Biochemist: The target is acyl-coenzyme A thioesterase 13 from Rhabditida: MQVKPLTASSERIVCEMVVGPGHVNAKGTLHGGQTASLTDIITARAVGLTIKDQAMASIELSVSYFLPVSLGDVIEITAYVLKLGRNVAFTEAEFRRRSDGKLAAKGRHTLAILPKQPKSDGAKIAQY

The starting minibinder is: DEISFEELEKELKKMDSKVLKKIKDILKKFKNKKLSPKELEKALGKVFSDSGFSYTESGKLVWAILFSISINPDEDYSSSADYLLKILNQ

The two are predicted to dock like this:
């Protein structure tokens, strides 16, 4: 999956993706699980431009699917930080087909902002 | 303050091959679990700082690389480096 980032700010990230053979189901349309994964990652990274020293965890991830996205389509992905509270961030992502400008899916992602962690030598890339 | 990935690509394209090799070596170490995420961030920041980027510019470059790794999760870290290098070779 090759997602190309275009712009990013504390309130908004814009990306694009060309739907390739590895992204589609048997019908040749974008797999719904890929849309959910992109919602999860991109919205968390949008919050991560502001929240740098605290781990985050998903509370709720949801996606509504409106239109299919075909093999070879370009989809524009826009993630928004709707509200950034002390302990919770509310975000969403919109998935628009470039071919006709129509909204194909919308995701919502609510993240817990966890208390600061001591410095650690242990390593994982935070999903959030 | 907005990050433009097109402008970031132009800045990366100006780097000499020694700098690009350092970035690739750091990403390879991270792929091989030789660096923590924090160590990766610090190492990349030092490369950009030593190459003449400001604190703010270095932070944007590091964030953009970490972002690229995270949004293409099914690719290994050499693919993330190769993606950045493909942009630079255009």
């Amino acid at each position: 999956m090759q997602v190309k980032p275009l712009t990013a700010s504390s309130e908004r990230i814009v990306c694009e993706m060309v739907v390739g053979p590895g992204h589609v189901n048997a019908k040749g349309t974008l797999h719904g699980g890929q849309t959910a994964s992109l919602t999860d990652i991109i919205t968390a990274r949008a919050v991560g431009l502001t929240i740098k020293d605290q781990a985050m965890a998903s509370i709720e991830l949801s996606v509504s699917y409106f239109l299919p996205v075909s093999l070879g389509d370009v989809i524009e992905i826009t993630a928004y930080v709707l509200k950034l509270g002390r302990n919770v961030a509310f975000t969403e992502a919109e998935f628009r087909r470039r071919s006709d400008g129509k909204l194909a899916a919308k995701g919502r992602h609510t993240l817990a902002i966890l208390p600061k962690q001591p410095k650690s030598d242990g390593a994982k890339i935070a999903q959030y | 303050d907005e990050i433009s990935f097109e402008e970031l690509e132009k800045e990366l394209k100006k780097m000499d091959s020694k700098v690009l090799k350092k970035i690739k070596d750091i990403l390879k170490k991270f792929k091989n679990k030789k660096l923590s995420p924090k160590e990766l961030e610090k190492a990349l920041g030092k490369v950009f700082s030593d190459s003449g980027f400001s604190y703010t510019e270095s932070g944007k470059l590091v964030w953009a690389i970490l972002f690229s790794i995270s949004i293409n999760p099914d690719e290994d870290y050499s693919s993330s480096a190769d993606y950045l290098l493909k942009i630079l070779n255009q």

Structural biologist: Every structure and binding outcome here is computed rather than measured.

Biochemist: The binder's Lys38, in helix 3, has no steady target contact. What does Lys38 to Ser do?

Structural biologist: The mutant scores below the starting design, which remains the incumbent, the best design so far and the base for each new mutant. The binder shifts, Ser38 grazes target Lys52 and Asp53, and binder Glu41 forms a salt bridge with Lys52. Lost contacts with target Arg45 may explain the cost.

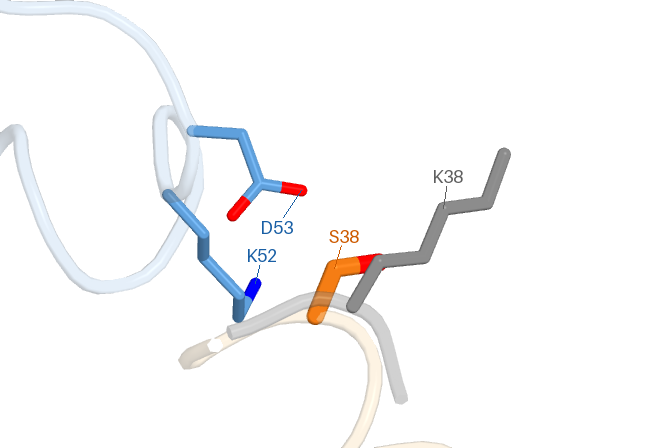
Lys38 to Ser near target Lys52 and Asp53, with the old binder overlaid on the new pose, the old side chain gray, the new orange and target residues blue. Here and below, any dashes link polar atoms that lie close in one sampled model; the text goes by what most predictions agree on, which may be fewer bonds.

Biochemist: Binder loop residue Asn72 hydrogen-bonds to the backbone of target Val3. What about Asn72 to Ile?

Structural biologist: The modelled interaction gets weaker. Ile72 only brushes target Met1, and its hydrocarbon side chain cannot replace the amide's hydrogen bond, which probably accounts for the drop.

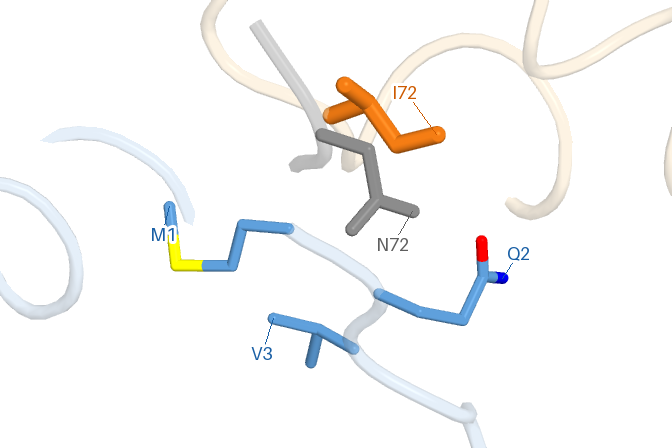
Asn72 to Ile beside target Met1, Gln2 and Val3.

Biochemist: How about Asp1 to Gln, Ser70 to Met and Asp76 to Tyr together? Asp1 grazes target Ala8 and Ser9, Ser70 in helix 4 hydrogen-bonds to target Arg45, and loop residue Asp76 has no steady partner.

Structural biologist: The modelled interface improves, making this the incumbent. Tyr76 lies against target Gln2 and hydrogen-bonds to it, Met70 bonds to target Arg45 through its backbone, and Gln1 remains peripheral. The tyrosine plausibly extends the interface, but no mutation can be credited alone.

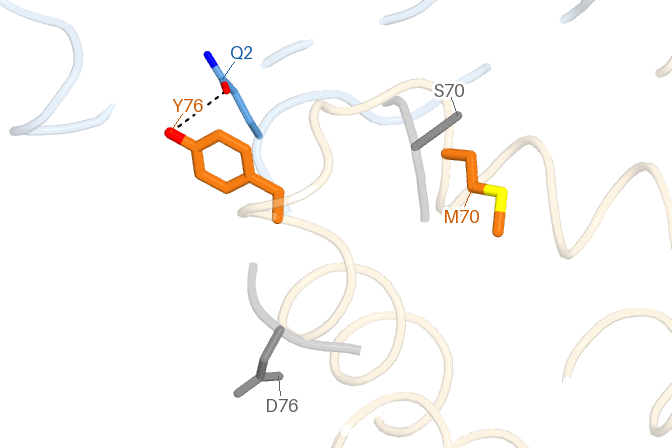
Ser70 to Met and Asp76 to Tyr with target Gln2, the old binder overlaid on the new pose.

Biochemist: What about Pro37 to Tyr with Lys38 to Ser? Neither helix 3 residue steadily touches the target in this incumbent.

Structural biologist: That mutant scores far below it. Tyr37 rests on target Lys52, and both new residues bond through their backbones to target Asp53. The binder shifts, so these contacts may come at the expense of the overall fit.

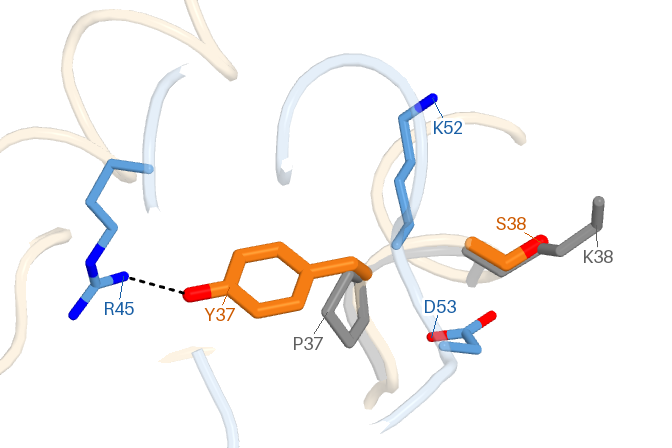
Pro37 to Tyr and Lys38 to Ser with target Arg45, Lys52 and Asp53, the old binder overlaid on the new pose.

Biochemist: And Lys38 to Ser alone, where the lysine has no steady target partner?

Structural biologist: The modelled interface deteriorates sharply. Ser38 hydrogen-bonds to target Asp53, and binder Glu41 pairs with target Lys52. In the shifted pose, binder Ile3 and Phe5 lose contacts along the target strand from Leu6 to Ala8, apparently a poor trade.

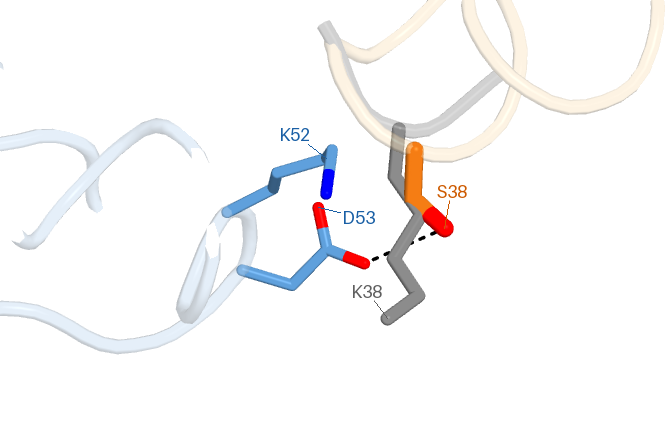
Lys38 to Ser with target Lys52 and Asp53, the old binder overlaid on the new pose.

Biochemist: In binder helix 5, Ser79 hydrogen-bonds to the backbone of target Met1, and Tyr83 contacts target Met1 and Lys4. What follows from Ser79 to Glu and Tyr83 to Leu?

Structural biologist: The pair is expected to enhance affinity and is carried forward. Glu79's backbone bonds to target Gln2, Leu83 sits against that glutamine, and binder Ile71 gains a backbone hydrogen bond to target Arg45. The binder may settle better around the target's N-terminus, though either mutation could be responsible.

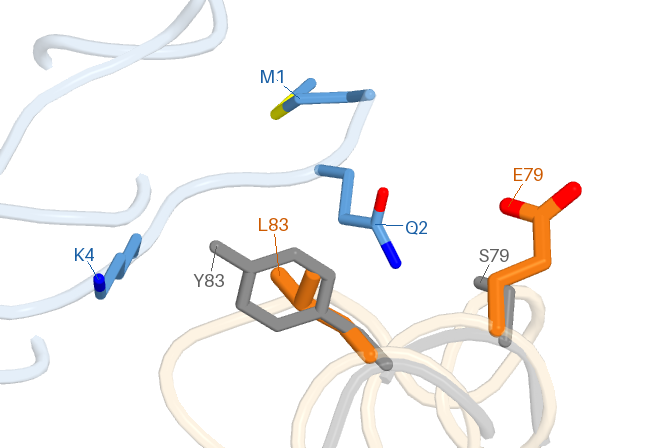
Ser79 to Glu and Tyr83 to Leu with target Met1, Gln2 and Lys4.

Biochemist: Binder Lys38 still lacks a steady target contact. How does Lys38 to Ser fare here?

Structural biologist: It scores far below the incumbent. The binder cannot be placed reliably, so there are no contacts to explain why.

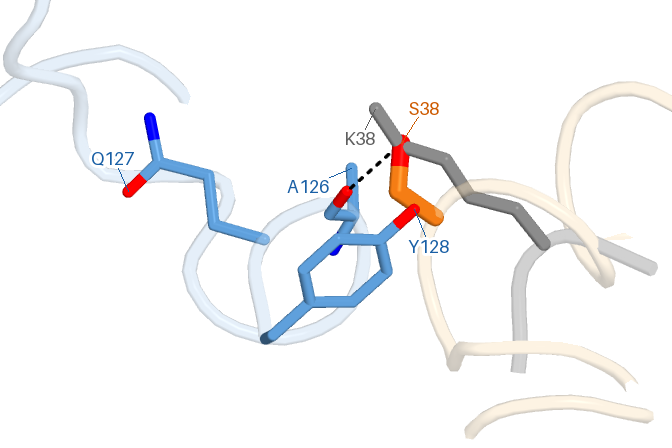
Lys38 to Ser with target Ala126, Gln127 and Tyr128.

Biochemist: Suppose Lys38 to Ser comes with Pro73 to Ser, replacing a loop proline that touches target Met1 and Ile41?

Structural biologist: The modelled interaction gets much weaker. Ser73's backbone bonds to target Arg45 and Ser38 bonds to target Asp53, while binder Ile3 and Phe5 again lose strand contacts. The shift resembles that with Ser38 alone, leaving the proline's importance uncertain.

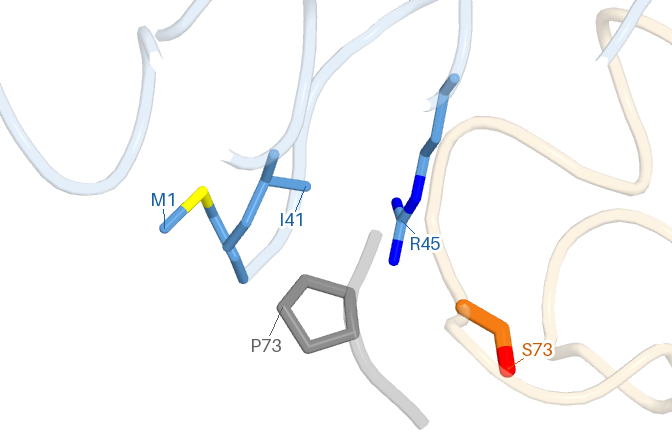
Pro73 to Ser with target Met1, Ile41 and Arg45.

Biochemist: What of Lys33 to Gly, in a loop, plus Pro37 to Tyr and Lys38 to Ser? None of the three holds a steady target contact.

Structural biologist: The mutant scores far below the incumbent and has no dependable pose. Ser38 alone does the same, so the other mutations cannot be judged.

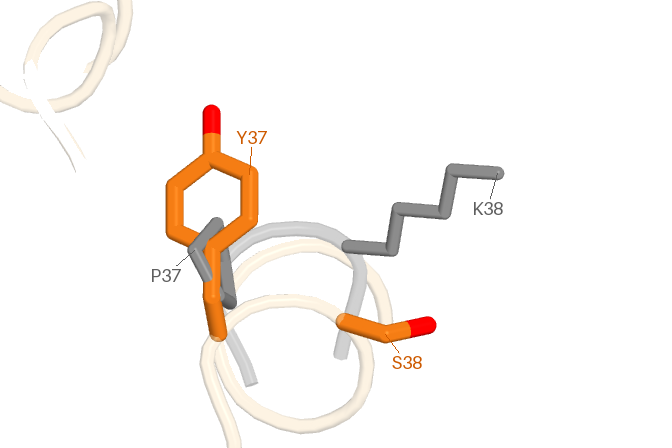
Pro37 to Tyr and Lys38 to Ser overlaid on the earlier pose, with no target residue close enough to draw.

Biochemist: Phe5, in binder helix 1, lies along target Pro5, Leu6, Thr7 and Ala8, sharing a backbone hydrogen bond with Leu6. What about Phe5 to Ser?

Structural biologist: That is expected to reduce affinity greatly, and no reliable pose emerges. A small polar serine cannot cover the strand as the ring does, which suggests that Phe5 is an anchor.

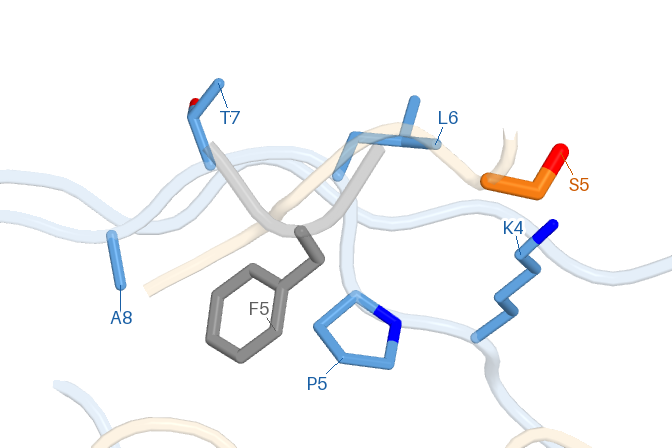
Phe5 to Ser overlaid on the earlier pose, with target Lys4 through Ala8.

Biochemist: And Glu2 to Lys with Tyr76 to Trp, both in loops? Glu2 touches target Thr7 and forms a salt bridge with target Arg12, while Tyr76 contacts target Met1 and bonds to its backbone.

Structural biologist: The modelled interface deteriorates severely, leaving the placement uncertain. Lysine would put a positive charge near the arginine, and tryptophan lacks tyrosine's hydroxyl. Either could matter.

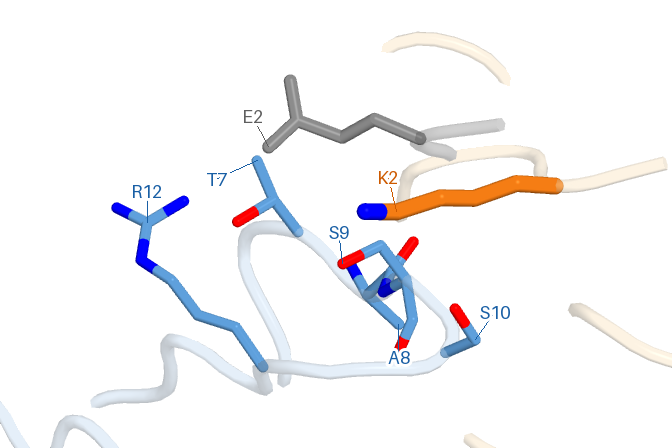
Glu2 to Lys overlaid on the earlier pose, with target Thr7 through Ser10 and Arg12.

Biochemist: What about Phe5 to Leu, Glu9 to Asp and Phe67 to Val? Phe5 covers the target strand, Glu9 in helix 1 pairs with target Lys4, and Phe67 in helix 4 contacts target Pro5, Ile13 and Leu49.

Structural biologist: Together they score far below the incumbent, without a trustworthy pose. All three side chains shrink, so the packing may loosen and the salt bridge may fall short, but the effects cannot be separated.

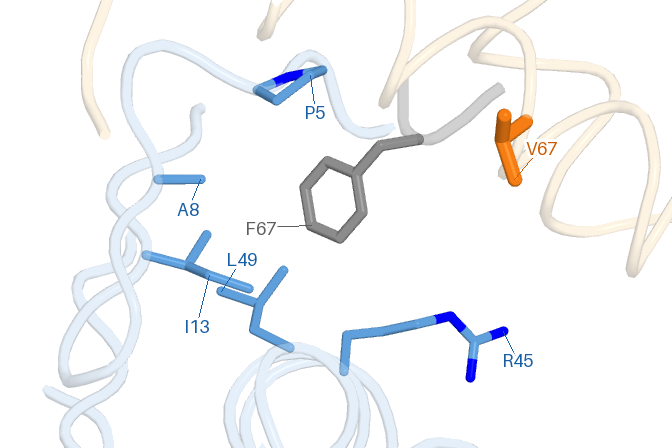
Phe67 to Val overlaid on the earlier pose, with target Pro5, Ala8, Ile13, Arg45 and Leu49.

Biochemist: Binder Tyr76 bonds to target Met1, and Glu79's backbone to target Gln2. How do Tyr76 to Trp and Glu79 to Thr fare?

Structural biologist: The modelled interaction becomes far weaker, with no settled pose. Both mutants containing Trp76 fare poorly, hinting that the larger ring fits badly, although neither isolates it.

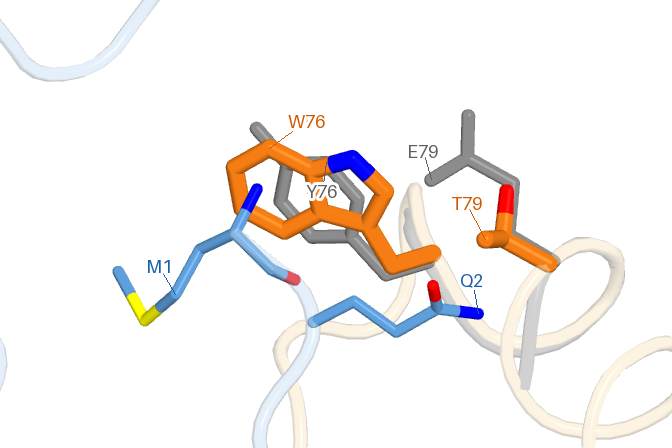
Tyr76 to Trp and Glu79 to Thr overlaid on the earlier pose, with target Met1 and Gln2.

Biochemist: And Gln1 to Met with Ile71 to Met? Gln1 skims target Ala8 and Ser9. Ile71, in helix 4, nestles among target Val3, Pro5, Cys15 and Ile42, its backbone bonding to Arg45.

Structural biologist: They are expected to reduce affinity sharply, and the binder's position is unresolved. That hydrophobic patch may prefer compact, branched isoleucine to flexible methionine, though position 1 could contribute.

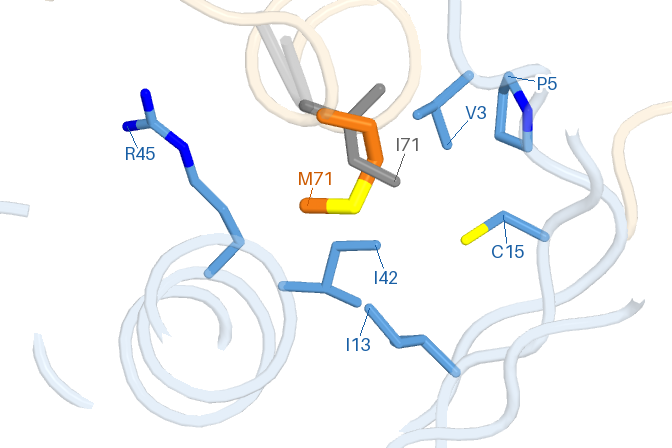
Ile71 to Met with target Val3, Pro5, Ile13, Cys15, Ile42 and Arg45.

Biochemist: Binder Leu66, in helix 4, has no steady target contact. What does Leu66 to Met do?

Structural biologist: It scores above the incumbent and replaces it. Met66 has no steady target contact either, though binder Leu83 now reaches target Lys4. The contacts offer little explanation; the binder's own packing may adjust.

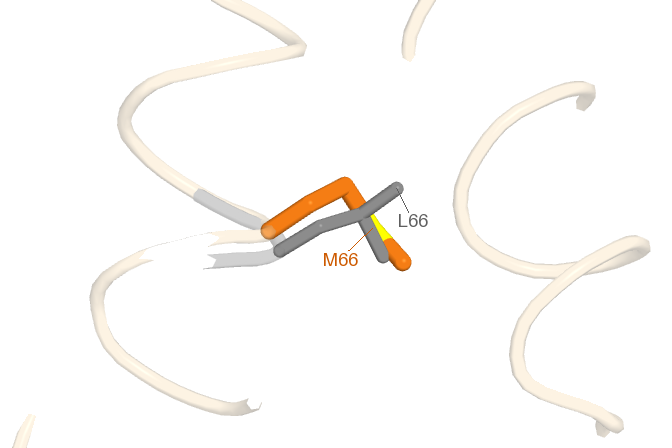
Leu66 to Met, with no target residue close enough to draw.

Biochemist: How about Ile26 to Val, in helix 2, with Lys38 to Ser? Neither position consistently touches the target.

Structural biologist: The modelled interface deteriorates greatly. Neither new residue engages the target, but binder Glu41 pairs with target Lys52, while binder Phe5 loses some strand packing and Glu9 its salt bridge. Those losses probably outweigh the gain.

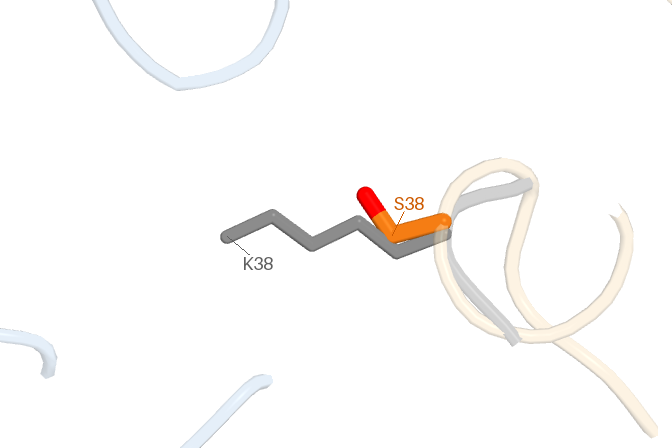
Lys38 to Ser, the old binder overlaid on the new pose, with no target residue close enough to draw.

Biochemist: And Lys38 to Ser by itself in this incumbent, where the lysine again has no steady target partner?

Structural biologist: It scores far below, even without Val26. Ser38 makes no lasting target contact, yet the same exchange of salt bridges appears. Perhaps Lys38 normally discourages this arrangement by occupying binder Glu41 or repelling target Lys52.

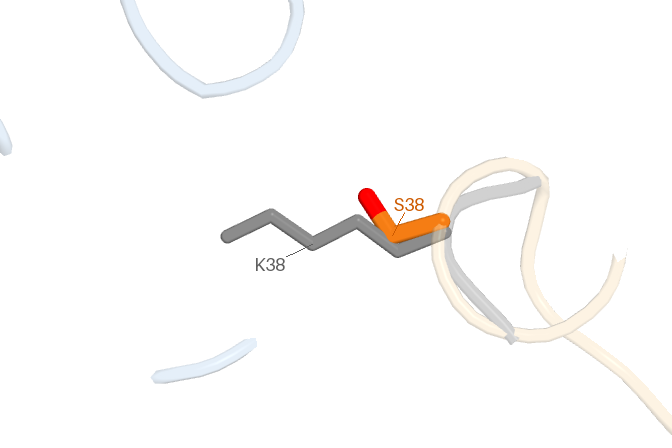
Lys38 to Ser, with the old binder superposed on the new pose and no target residue within drawing range.

Biochemist: What about Glu6 to Thr, Ile71 to Tyr and Ser80 to Asn? Glu6 in helix 1 grazes target Leu6, Ile71 occupies the hydrophobic patch, and Ser80 in helix 5 brushes target Gln2.

Structural biologist: The modelled interaction gets much weaker, and no convincing pose appears. Tyrosine may be too bulky for the patch, but the accompanying mutations leave that unproven.

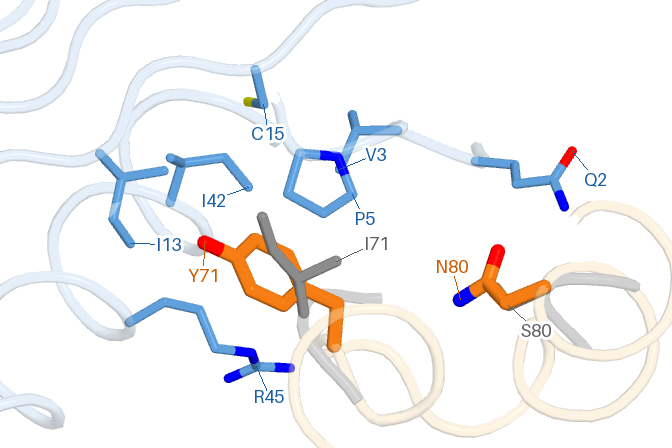
Ile71 to Tyr and Ser80 to Asn overlaid on the earlier pose, with target residues including Gln2, Val3, Pro5, Cys15 and Ile42.

Biochemist: Binder Phe5 covers target Pro5 through Ala8, and Leu83 touches target Lys4. What happens with Phe5 to Ile and Leu83 to Gln?

Structural biologist: The mutant scores far below the incumbent. Ile5 keeps the backbone hydrogen bond but covers only target Pro5 and Leu6. Gln83 has no steady target contact, and binder Glu9 loses its salt bridge. Reduced packing at both positions is a plausible cause.

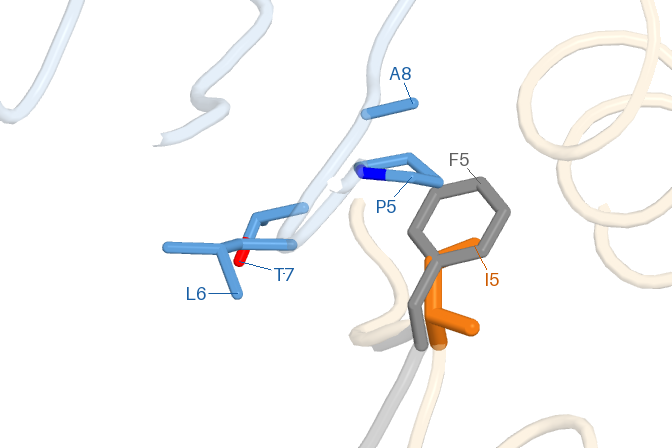
Phe5 to Ile with target Pro5, Leu6, Thr7 and Ala8.

Biochemist: Which design is best overall?

Structural biologist: The one carrying Gln1, Met66, Met70, Tyr76, Glu79 and Leu83, which scores far above the start and has a confidently predicted interface: QEISFEELEKELKKMDSKVLKKIKDILKKFKNKKLSPKELEKALGKVFSDSGFSYTESGKLVWAIMFSIMINPDEYYSESADLLLKILNQ

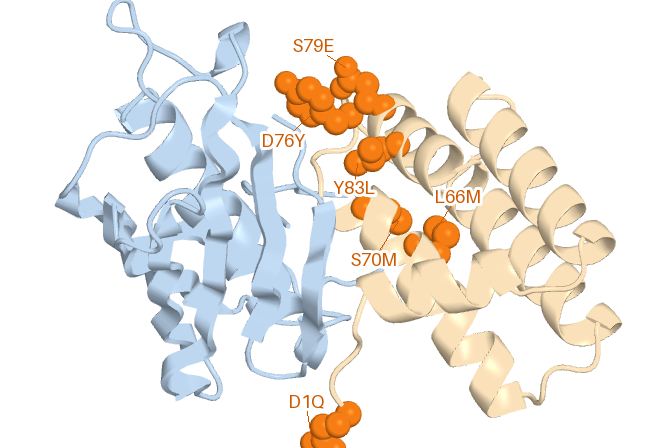
The whole final complex, with the target pale blue, the binder pale orange and side chains that differ from the start as orange spheres.

Biochemist: What does this target want from a binder?

Structural biologist: The predictions favor an aromatic Phe5 along the target strand from Pro5 to Ala8, supported by backbone hydrogen bonds from binder positions 3 and 5. In helix 4, they favor a large hydrophobic Phe67 and a branched Ile71 against the surface around target Pro5. Acidic Glu2 and Glu9 complement target Arg12 and Lys4. The binder's Asn72 amide and Tyr76 hydroxyl suit the target's N-terminal backbone, with nonpolar Leu83 against target Lys4. Of these positions, only 5 and 72 are tested singly.

The predictions also favor keeping binder Lys38, despite its lack of steady target contact, and Met66. They argue against serine at 38, a smaller side chain at 5 and isoleucine at 72. More tentatively, they disfavor reversing the charge at 2, shrinking 67, methionine or tyrosine at 71, and tryptophan at 76.